Biochemist: The target is bS20, a protein of the small ribosomal subunit, from the Bacteroidota/Chlorobiota group.

Its sequence is: MANHKATKKDVRQASKRREANRYYGKTTRNAIRDQKALTDEAAYDEKLPLTISMIDKLAKRGVIHKNKAANLKSKLARKTSLKTA

The starting antibody Fv is: VH: EVQLLESGGGLVQPGGSLRLSCAASGFNIDDYSMSWVRQAPGKGLEWVSSISSGDGSIYYADSVKGRFTISRDNSKNTLYLQMNSLRAEDTAVYYCARHFNLTPGSGGAMGVWGQGTTVTVSS VL: QAVLTQPASLSASPGASASLTCTLRSGNKGVMPVIYWYQQKPGSPPQYLLRYLSDSIKQQGSGVPSRFSGSKDASANAGILLISGLQSEDEADYYCMITQGGARVFGGGTKLTVL

Modelled complex:
Amino acid sequence: MANHKATKKDVRQASKRREANRYYGKTTRNAIRDQKALTDEAAYDEKLPLTISMIDKLAKRGVIHKNKAANLKSKLARKTSLKTA
Amino acid sequence: EVQLLESGGGLVQPGGSLRLSCAASGFNIDDYSMSWVRQAPGKGLEWVSSISSGDGSIYYADSVKGRFTISRDNSKNTLYLQMNSLRAEDTAVYYCARHFNLTPGSGGAMGVWGQGTTVTVSS
Amino acid sequence: QAVLTQPASLSASPGASASLTCTLRSGNKGVMPVIYWYQQKPGSPPQYLLRYLSDSIKQQGSGVPSRFSGSKDASANAGILLISGLQSEDEADYYCMITQGGARVFGGGTKLTVL
């Protein structure tokens, strides 16, 4: 039994968390890329809250810093910052 | 100056047809997503149909699907709504609206509105 | 399809604040959509006011006074239009709207009376 450093359970849980965080990071980056590619206004507006929620969850999980999350969201919001008549 | 002017409203019997026009000035109509929104007397706003500036996708409210057709003629800078099989519940003021554009897309907000044209469906 | 419910009327005094709610029912997946707000005065077409998703993702319409603002109450599944420093010219009908599957869905509207 590992009894003088980290336990075997602690090592497995840490590895599981790293793999999950990599998965969520990749999935969120893909969602951001897909969001930026949307040209249909209804699709953009409908999808935007979901993409923002994914970014916020990354920050809550500690995968990214809150400042990076704010920057990513700001860039997506600038895509919706429109020519006002 | 950006303007939208609706026309073609009138009195029609149930089962009849009308074509509404929305003449645009101050911008090219194919550069913007466009919508028709209606308002029955004393009632709220109801979205009817939209045509997207991007891929030209067309959307209809369930209440008008199969009866109404949105289209545009870029050479005349005009949006149309062909209304067939009209019913009493189609009685409303019909507004033409221009959406904001995103780069390279468009937004959801309707930023420019016409004054409306009145359709009355009555026997 | 989502349904947006607004109270039919609301009254408030000049100089006070009004909080106009737009409650989303059906089709809610725990994520509030972008809420669009429009003002309509009698005999006139609607006019775009603002849109709101969050304090970091919002947009004021051109020429719309800063006393108009958006917020939300996620626990009530509601968007909120806040009007502070009410003026007599704010007396109007107010509509919320969302987009869904290419469609636009309006709320039933709130008549705001300033008295």

Where does it sit?

Structural biologist: On a mostly helical surface with an acidic patch, target D40, E41, D45 and E46, beside a hydrophobic one, target L48, P49, L50, I52 and A77. Both antibody chains hydrogen-bond to the acids, while the light chain covers the hydrophobic patch. Numbering is sequential along each chain. All structures and outcomes here come from computation, with no experimental measurement.

Biochemist: What does heavy G108→P do in CDR-H3?

Structural biologist: The modelled interface is about as good as before. The glycine's backbone hydrogen bond to target D45 gives way to proline packing against the same residue. Proline has no amide hydrogen to donate, but its ring may compensate. The starting design stays.

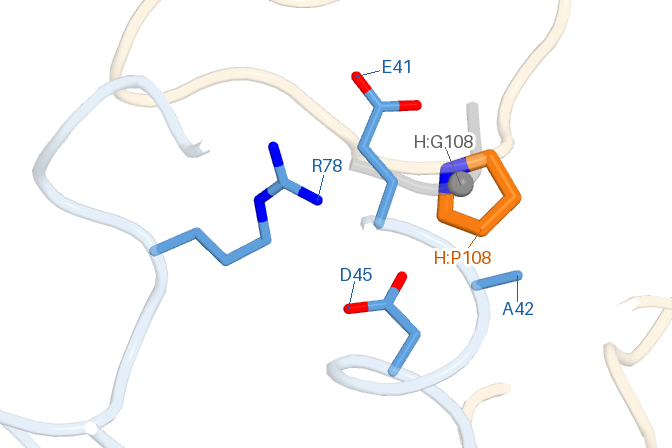
Heavy G108→P, with the old residue in gray, the new in orange, and target E41, A42, D45 and R78 in blue. These views use one predicted model apiece and draw its polar contacts as dashes; the description keeps to bonds found in a majority of the models.

Biochemist: And light V34→I, in CDR-L1?

Structural biologist: That mutant is predicted to bind more tightly and becomes the best design so far. Valine rests against target P49, whereas isoleucine lies against target D45. Its extra carbon probably fills the space between the two patches better.

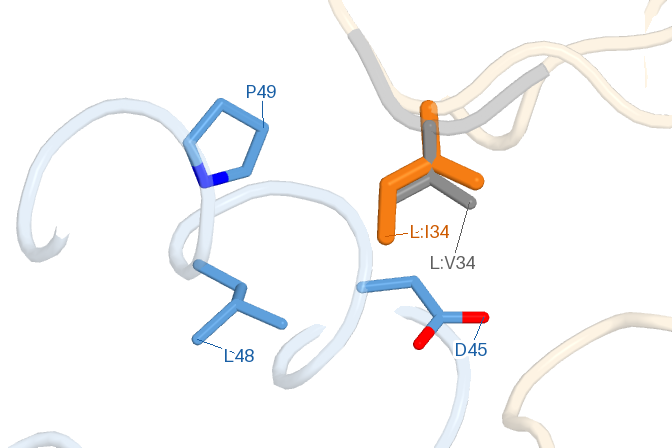
Light V34→I beside target D45, L48 and P49.

Biochemist: What about heavy D55→S, in CDR-H2?

Structural biologist: Predicted binding hardly changes, so it isn't kept. The aspartate sits near the likewise negative target D40, and serine makes no lasting contact. Relieving repulsion can help, but this pairing apparently costs little.

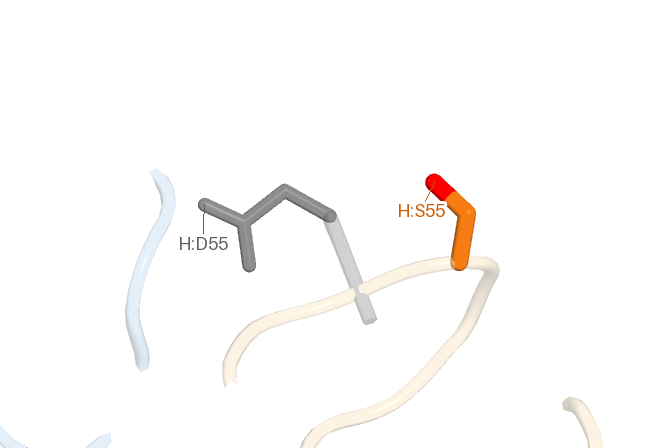
Heavy D55→S, with the old binder laid onto the new pose and no target residue near enough to draw.

Biochemist: How does heavy G105→V + light P33→M fare?

Structural biologist: It is a predicted loss against the best design so far. Heavy G105 in CDR-H3 has no regular target partner, and light P33 in CDR-L1 only grazes target P49. The mutant can't be placed reliably on the target. Glycine and proline often set loop shape, so either replacement could be responsible.

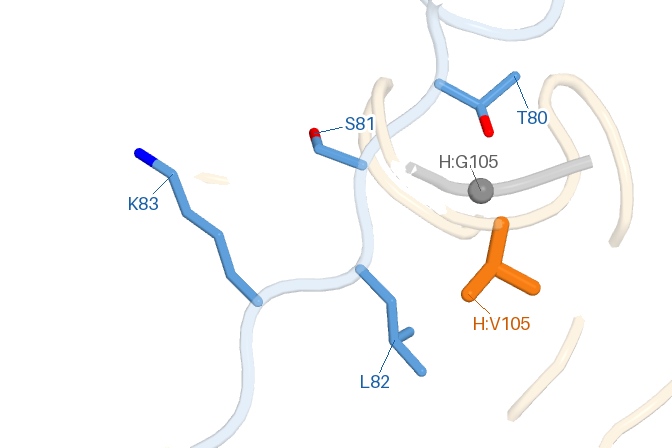
Heavy G105→V near target T80, S81, L82 and K83.

Biochemist: What happens with heavy N101→E, in CDR-H3?

Structural biologist: It is predicted to weaken binding. The asparagine brushes target E41 and S81, while the mutant's pose is uncertain. A new negative charge near target E41 is a plausible cause.

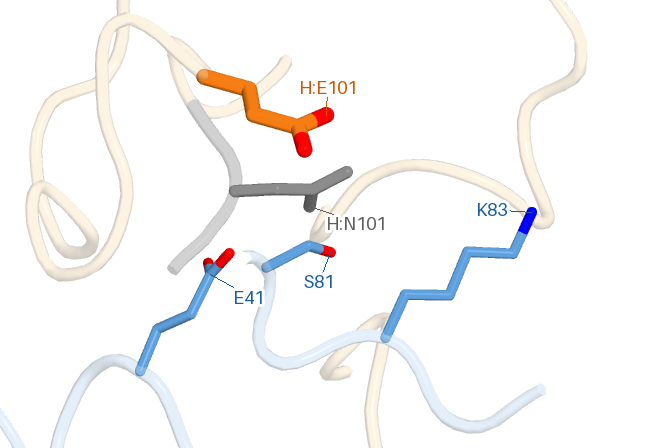
Heavy N101→E with target E41, S81 and K83.

Biochemist: In the same loop, heavy F100→Y + heavy G105→K?

Structural biologist: There is no clear predicted gain or loss, and neither is retained. Phenylalanine lies against target L82, and tyrosine extends that contact to target K83 and T84. The lysine just reaches target Y44 and R78. Heavy V2, light Q59 and light S62 also pick up contacts along the target's C-terminal tail, so touching more of that tail seems to add little.

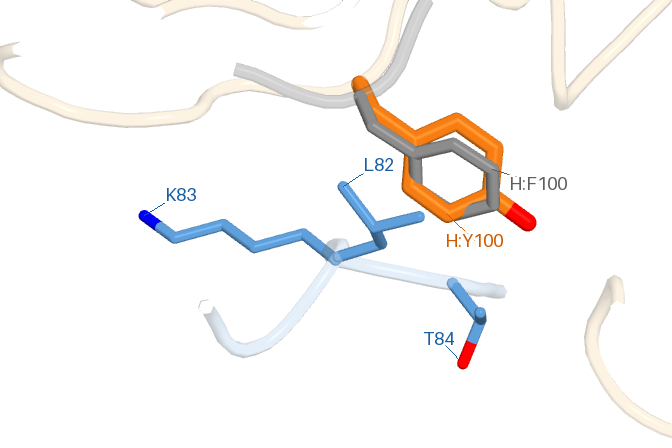
Heavy F100→Y alongside target L82, K83 and T84.

Biochemist: What of light G101→S, in CDR-L3?

Structural biologist: The prediction is essentially unchanged, and glycine stays. Both residues hydrogen-bond to target E46 through the backbone, which is presumably why a small side chain makes little difference.

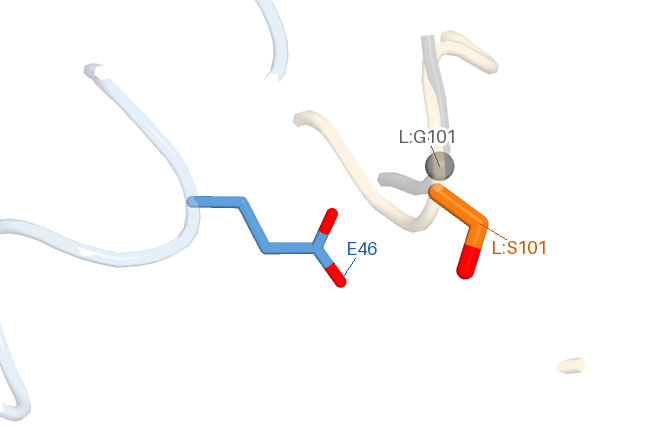
Light G101→S next to target E46.

Biochemist: And heavy Y32→F + heavy S106→G?

Structural biologist: The modelled interface holds level, so the pair is set aside. Neither ring at heavy 32, in CDR-H1, consistently meets the target. Heavy S106 in CDR-H3 skims target D45 and T80, and glycine keeps only the faint contact with D45. Both positions look peripheral.

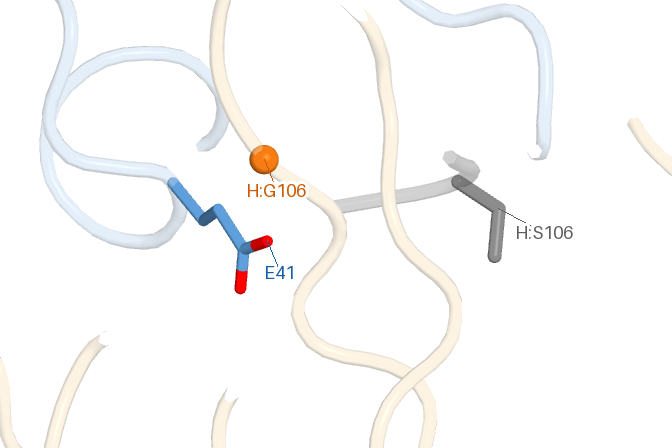
Heavy S106→G near target E41, with the old binder laid onto the new pose.

Biochemist: What comes of heavy N101→E + light P33→F?

Structural biologist: A large predicted loss. The original residues lightly touch the target, heavy N101 at E41 and S81 and light P33 at P49, and the mutant has no dependable pose. It fares worse than the glutamate alone, suggesting that phenylalanine adds its own penalty, perhaps by distorting CDR-L1.

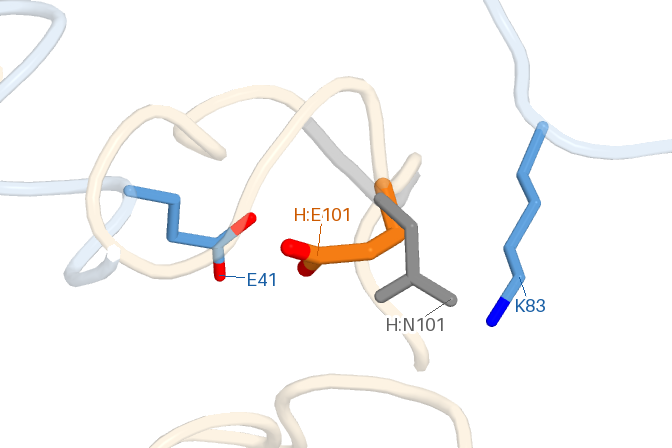
Heavy N101→E near target E41 and K83, with the mutant laid onto the earlier design's pose.

Biochemist: How about heavy G105→L by itself?

Structural biologist: This mutant is predicted to bind more weakly. Glycine has no persistent contact to lose and leucine's placement is uncertain, so contacts don't explain it. Valine here also accompanies a loss, while lysine is tolerated alongside heavy Y100. Branched hydrophobic side chains may suit this spot poorly.

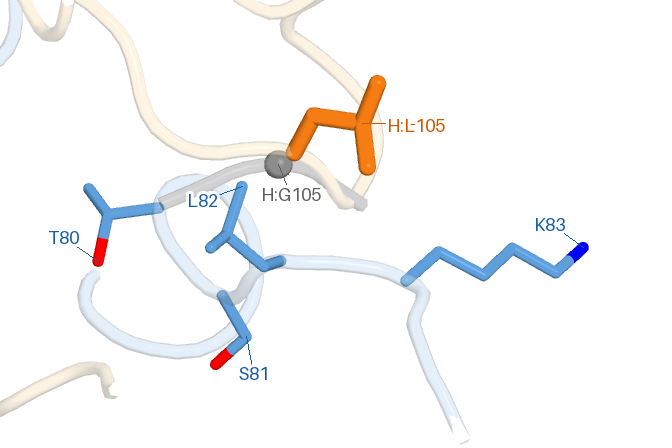
Heavy G105→L beside target T80, S81, L82 and K83.

Biochemist: What does heavy R98→M + light V31→G give?

Structural biologist: The modelled interface deteriorates, leaving no trustworthy pose. Light V31 in CDR-L1 covers target P49 and L50, and glycine has no side chain to do that. Heavy R98 makes no sustained target contact but may support the base of CDR-H3. The two effects can't be separated.

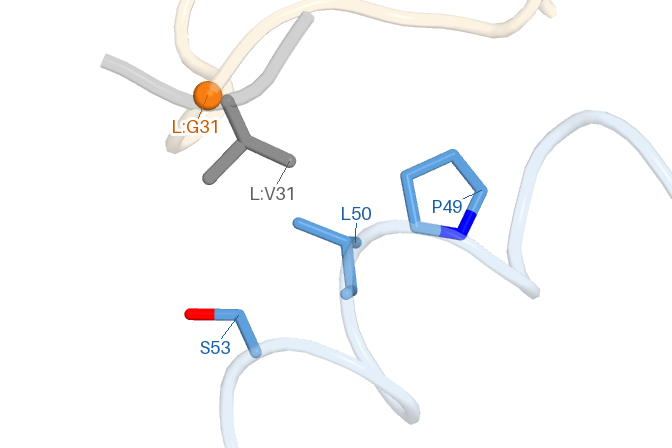
Light V31→G with target P49, L50 and S53.

Biochemist: And light I34→G?

Structural biologist: That is predicted to weaken binding greatly. Isoleucine presses against target D45, and without it the antibody can't be positioned with confidence. Removing the side chain probably leaves a cavity in the middle of the interface.

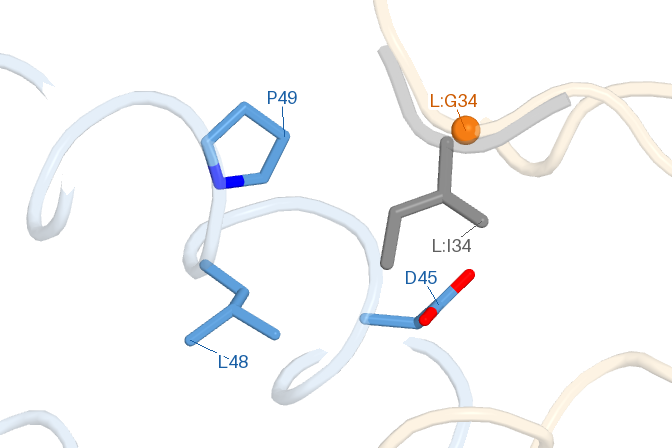
Light I34→G facing target D45, L48 and P49.

Biochemist: What about light I34→Y?

Structural biologist: Also a predicted loss, though smaller. Isoleucine's close fit against target D45 becomes glancing contact with target D45, L48 and P49. With glycine, valine and tyrosine all behind isoleucine, the position seems to need a particular aliphatic size and shape.

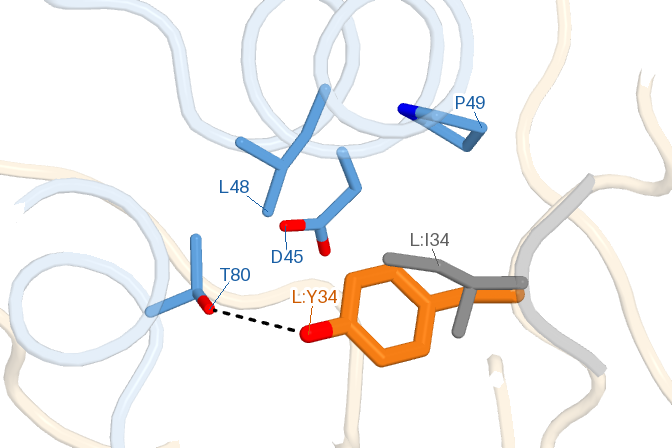
Light I34→Y among target D45, L48, P49 and T80.

Biochemist: How does light V31→W + light Y36→H turn out?

Structural biologist: It is predicted to bind more weakly. Beforehand, the valine sits against target P49 and L50, and the tyrosine hydrogen-bonds to target D45. The new contacts are too uncertain to read. Tryptophan may be too bulky, histidine too short to reach the acid, or both.

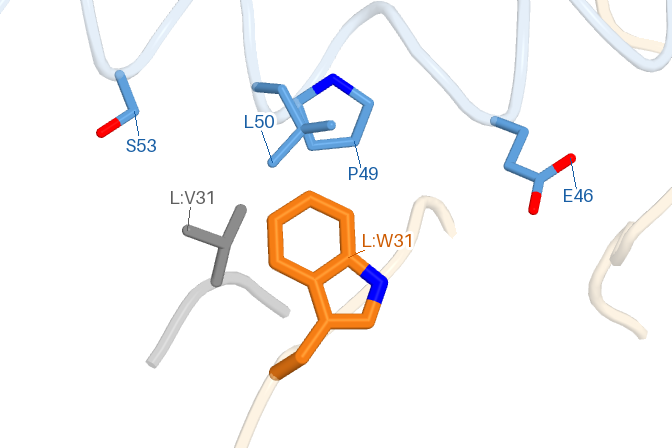
Light V31→W near target E46, P49, L50 and S53.

Biochemist: What does light T99→I do in CDR-L3?

Structural biologist: The modelled interface improves greatly, and this mutant, still carrying light I34, becomes the best design so far. Both threonine and isoleucine rest on target A42. The likely difference is chemical: hydrocarbon replaces a hydroxyl, making a better match for alanine's methyl group.

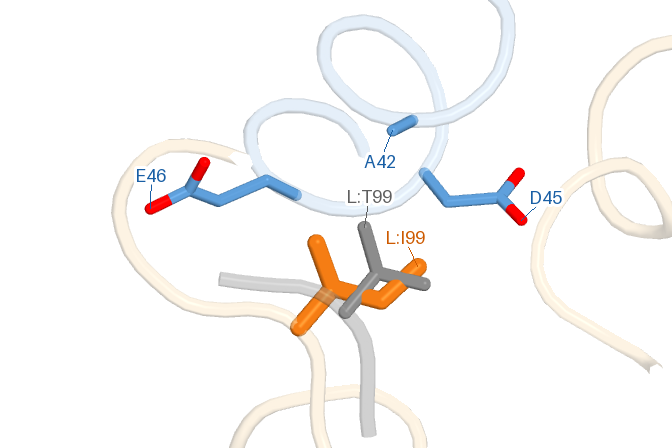
Light T99→I beside target A42, D45 and E46.

Biochemist: From there, heavy T103→D + light I99→L?

Structural biologist: The pair is predicted to weaken binding. Heavy 103, in CDR-H3, trades a marginal contact with target L82 for one with target K79. Leucine keeps isoleucine's contact with target A42 and adds target D45 and E46. Its different branching might fit less well, or the added negative charge might be unwelcome at this acidic site.

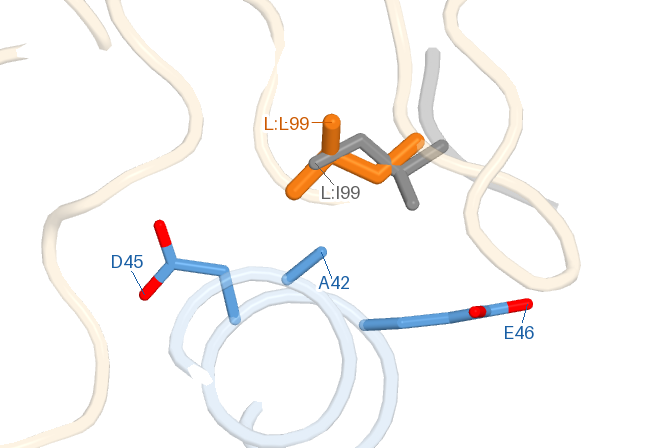
Light I99→L with target A42, D45 and E46.

Biochemist: And heavy Y59→P + heavy G108→P?

Structural biologist: That is a predicted gain, and both enter the best design so far. Heavy Y59 in CDR-H2 leans on target D40 and hydrogen-bonds to it, and proline gives that up. Heavy P108 replaces the backbone bond to target D45 with packing across target E41, A42 and D45. The pose shifts, heavy H99 gains a hydrogen bond to target E41, and light I57 meets target L48.

The shift may let heavy P108 sit better. However, that mutation alone is neutral in the starting design, and the light chain now differs too, so the credit belongs to the pair.

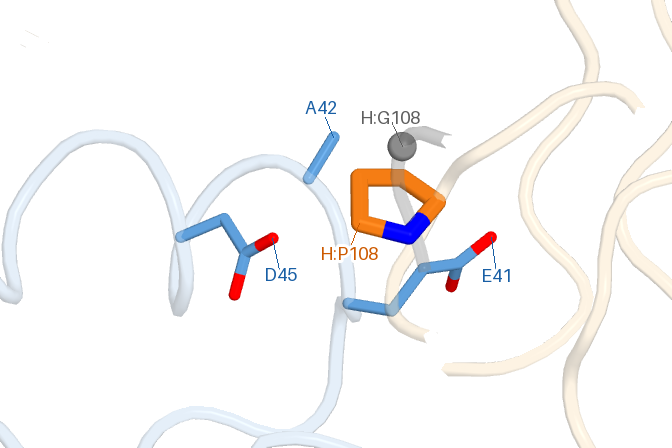
Heavy G108→P against target E41, A42 and D45.

Biochemist: What happens with heavy S33→H + light I99→Y?

Structural biologist: The modelled interface deteriorates sharply. Heavy S33 in CDR-H1 hydrogen-bonds to target E41, whereas histidine merely grazes target D40. Tyrosine retains isoleucine's contacts, now target A42 and E46. But the pose moves: heavy S52 and H99 lose their hydrogen bonds to target D40 and E41 respectively, and heavy D55 draws away from target D40. One or both larger side chains probably push the heavy chain off those acids.

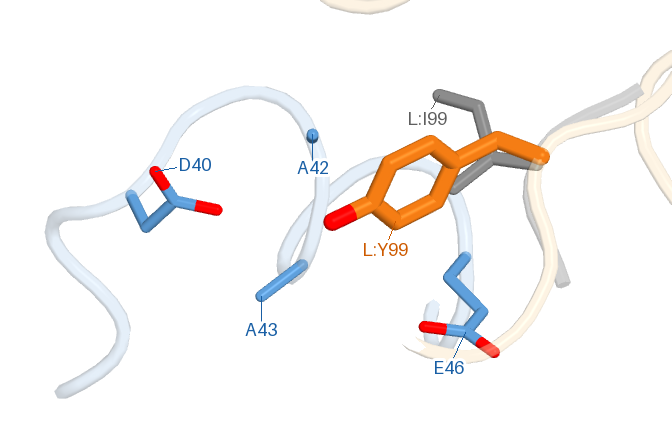
Light I99→Y near target D40, A42, A43 and E46.

Biochemist: Which design is best overall?

Structural biologist: The one with light V34→I + light T99→I + heavy Y59→P + heavy G108→P. It is predicted to bind far more tightly than the start, and its interface is modelled with confidence.

Its sequence is: VH: EVQLLESGGGLVQPGGSLRLSCAASGFNIDDYSMSWVRQAPGKGLEWVSSISSGDGSIPYADSVKGRFTISRDNSKNTLYLQMNSLRAEDTAVYYCARHFNLTPGSGPAMGVWGQGTTVTVSS VL: QAVLTQPASLSASPGASASLTCTLRSGNKGVMPIIYWYQQKPGSPPQYLLRYLSDSIKQQGSGVPSRFSGSKDASANAGILLISGLQSEDEADYYCMIIQGGARVFGGGTKLTVL

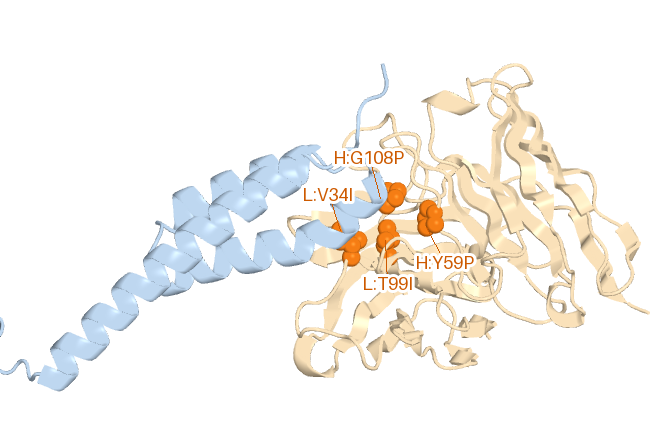
The whole final complex, with the target pale blue, the binder pale orange and the side chains that differ from the start as orange spheres.

Biochemist: So what does this target want from a binder?

Structural biologist: The predictions favor closely fitting aliphatic side chains along the acidic helix, most clearly isoleucine at light 99 over target A42 and at light 34 against target D45. Prolines at heavy 59 and 108 are favored together, while light V31, L53 and I57 cover the hydrophobic patch.

The best model also gives the target's acids polar partners: heavy S52 for D40, heavy S33 and H99 for E41, light Y36 and a salt bridge from light R51 for D45, and the backbones of light G101 and G102 for E46. Their individual contributions remain uncertain.

The predictions argue against glycine or tyrosine at light 34, glutamate at heavy 101 and leucine at heavy 105. Paired mutations also urge caution about replacing light V31, P33 or Y36, or putting rings at heavy 33 and light 99. Fit against the helix appears to count for more than extra contact with the target's tail.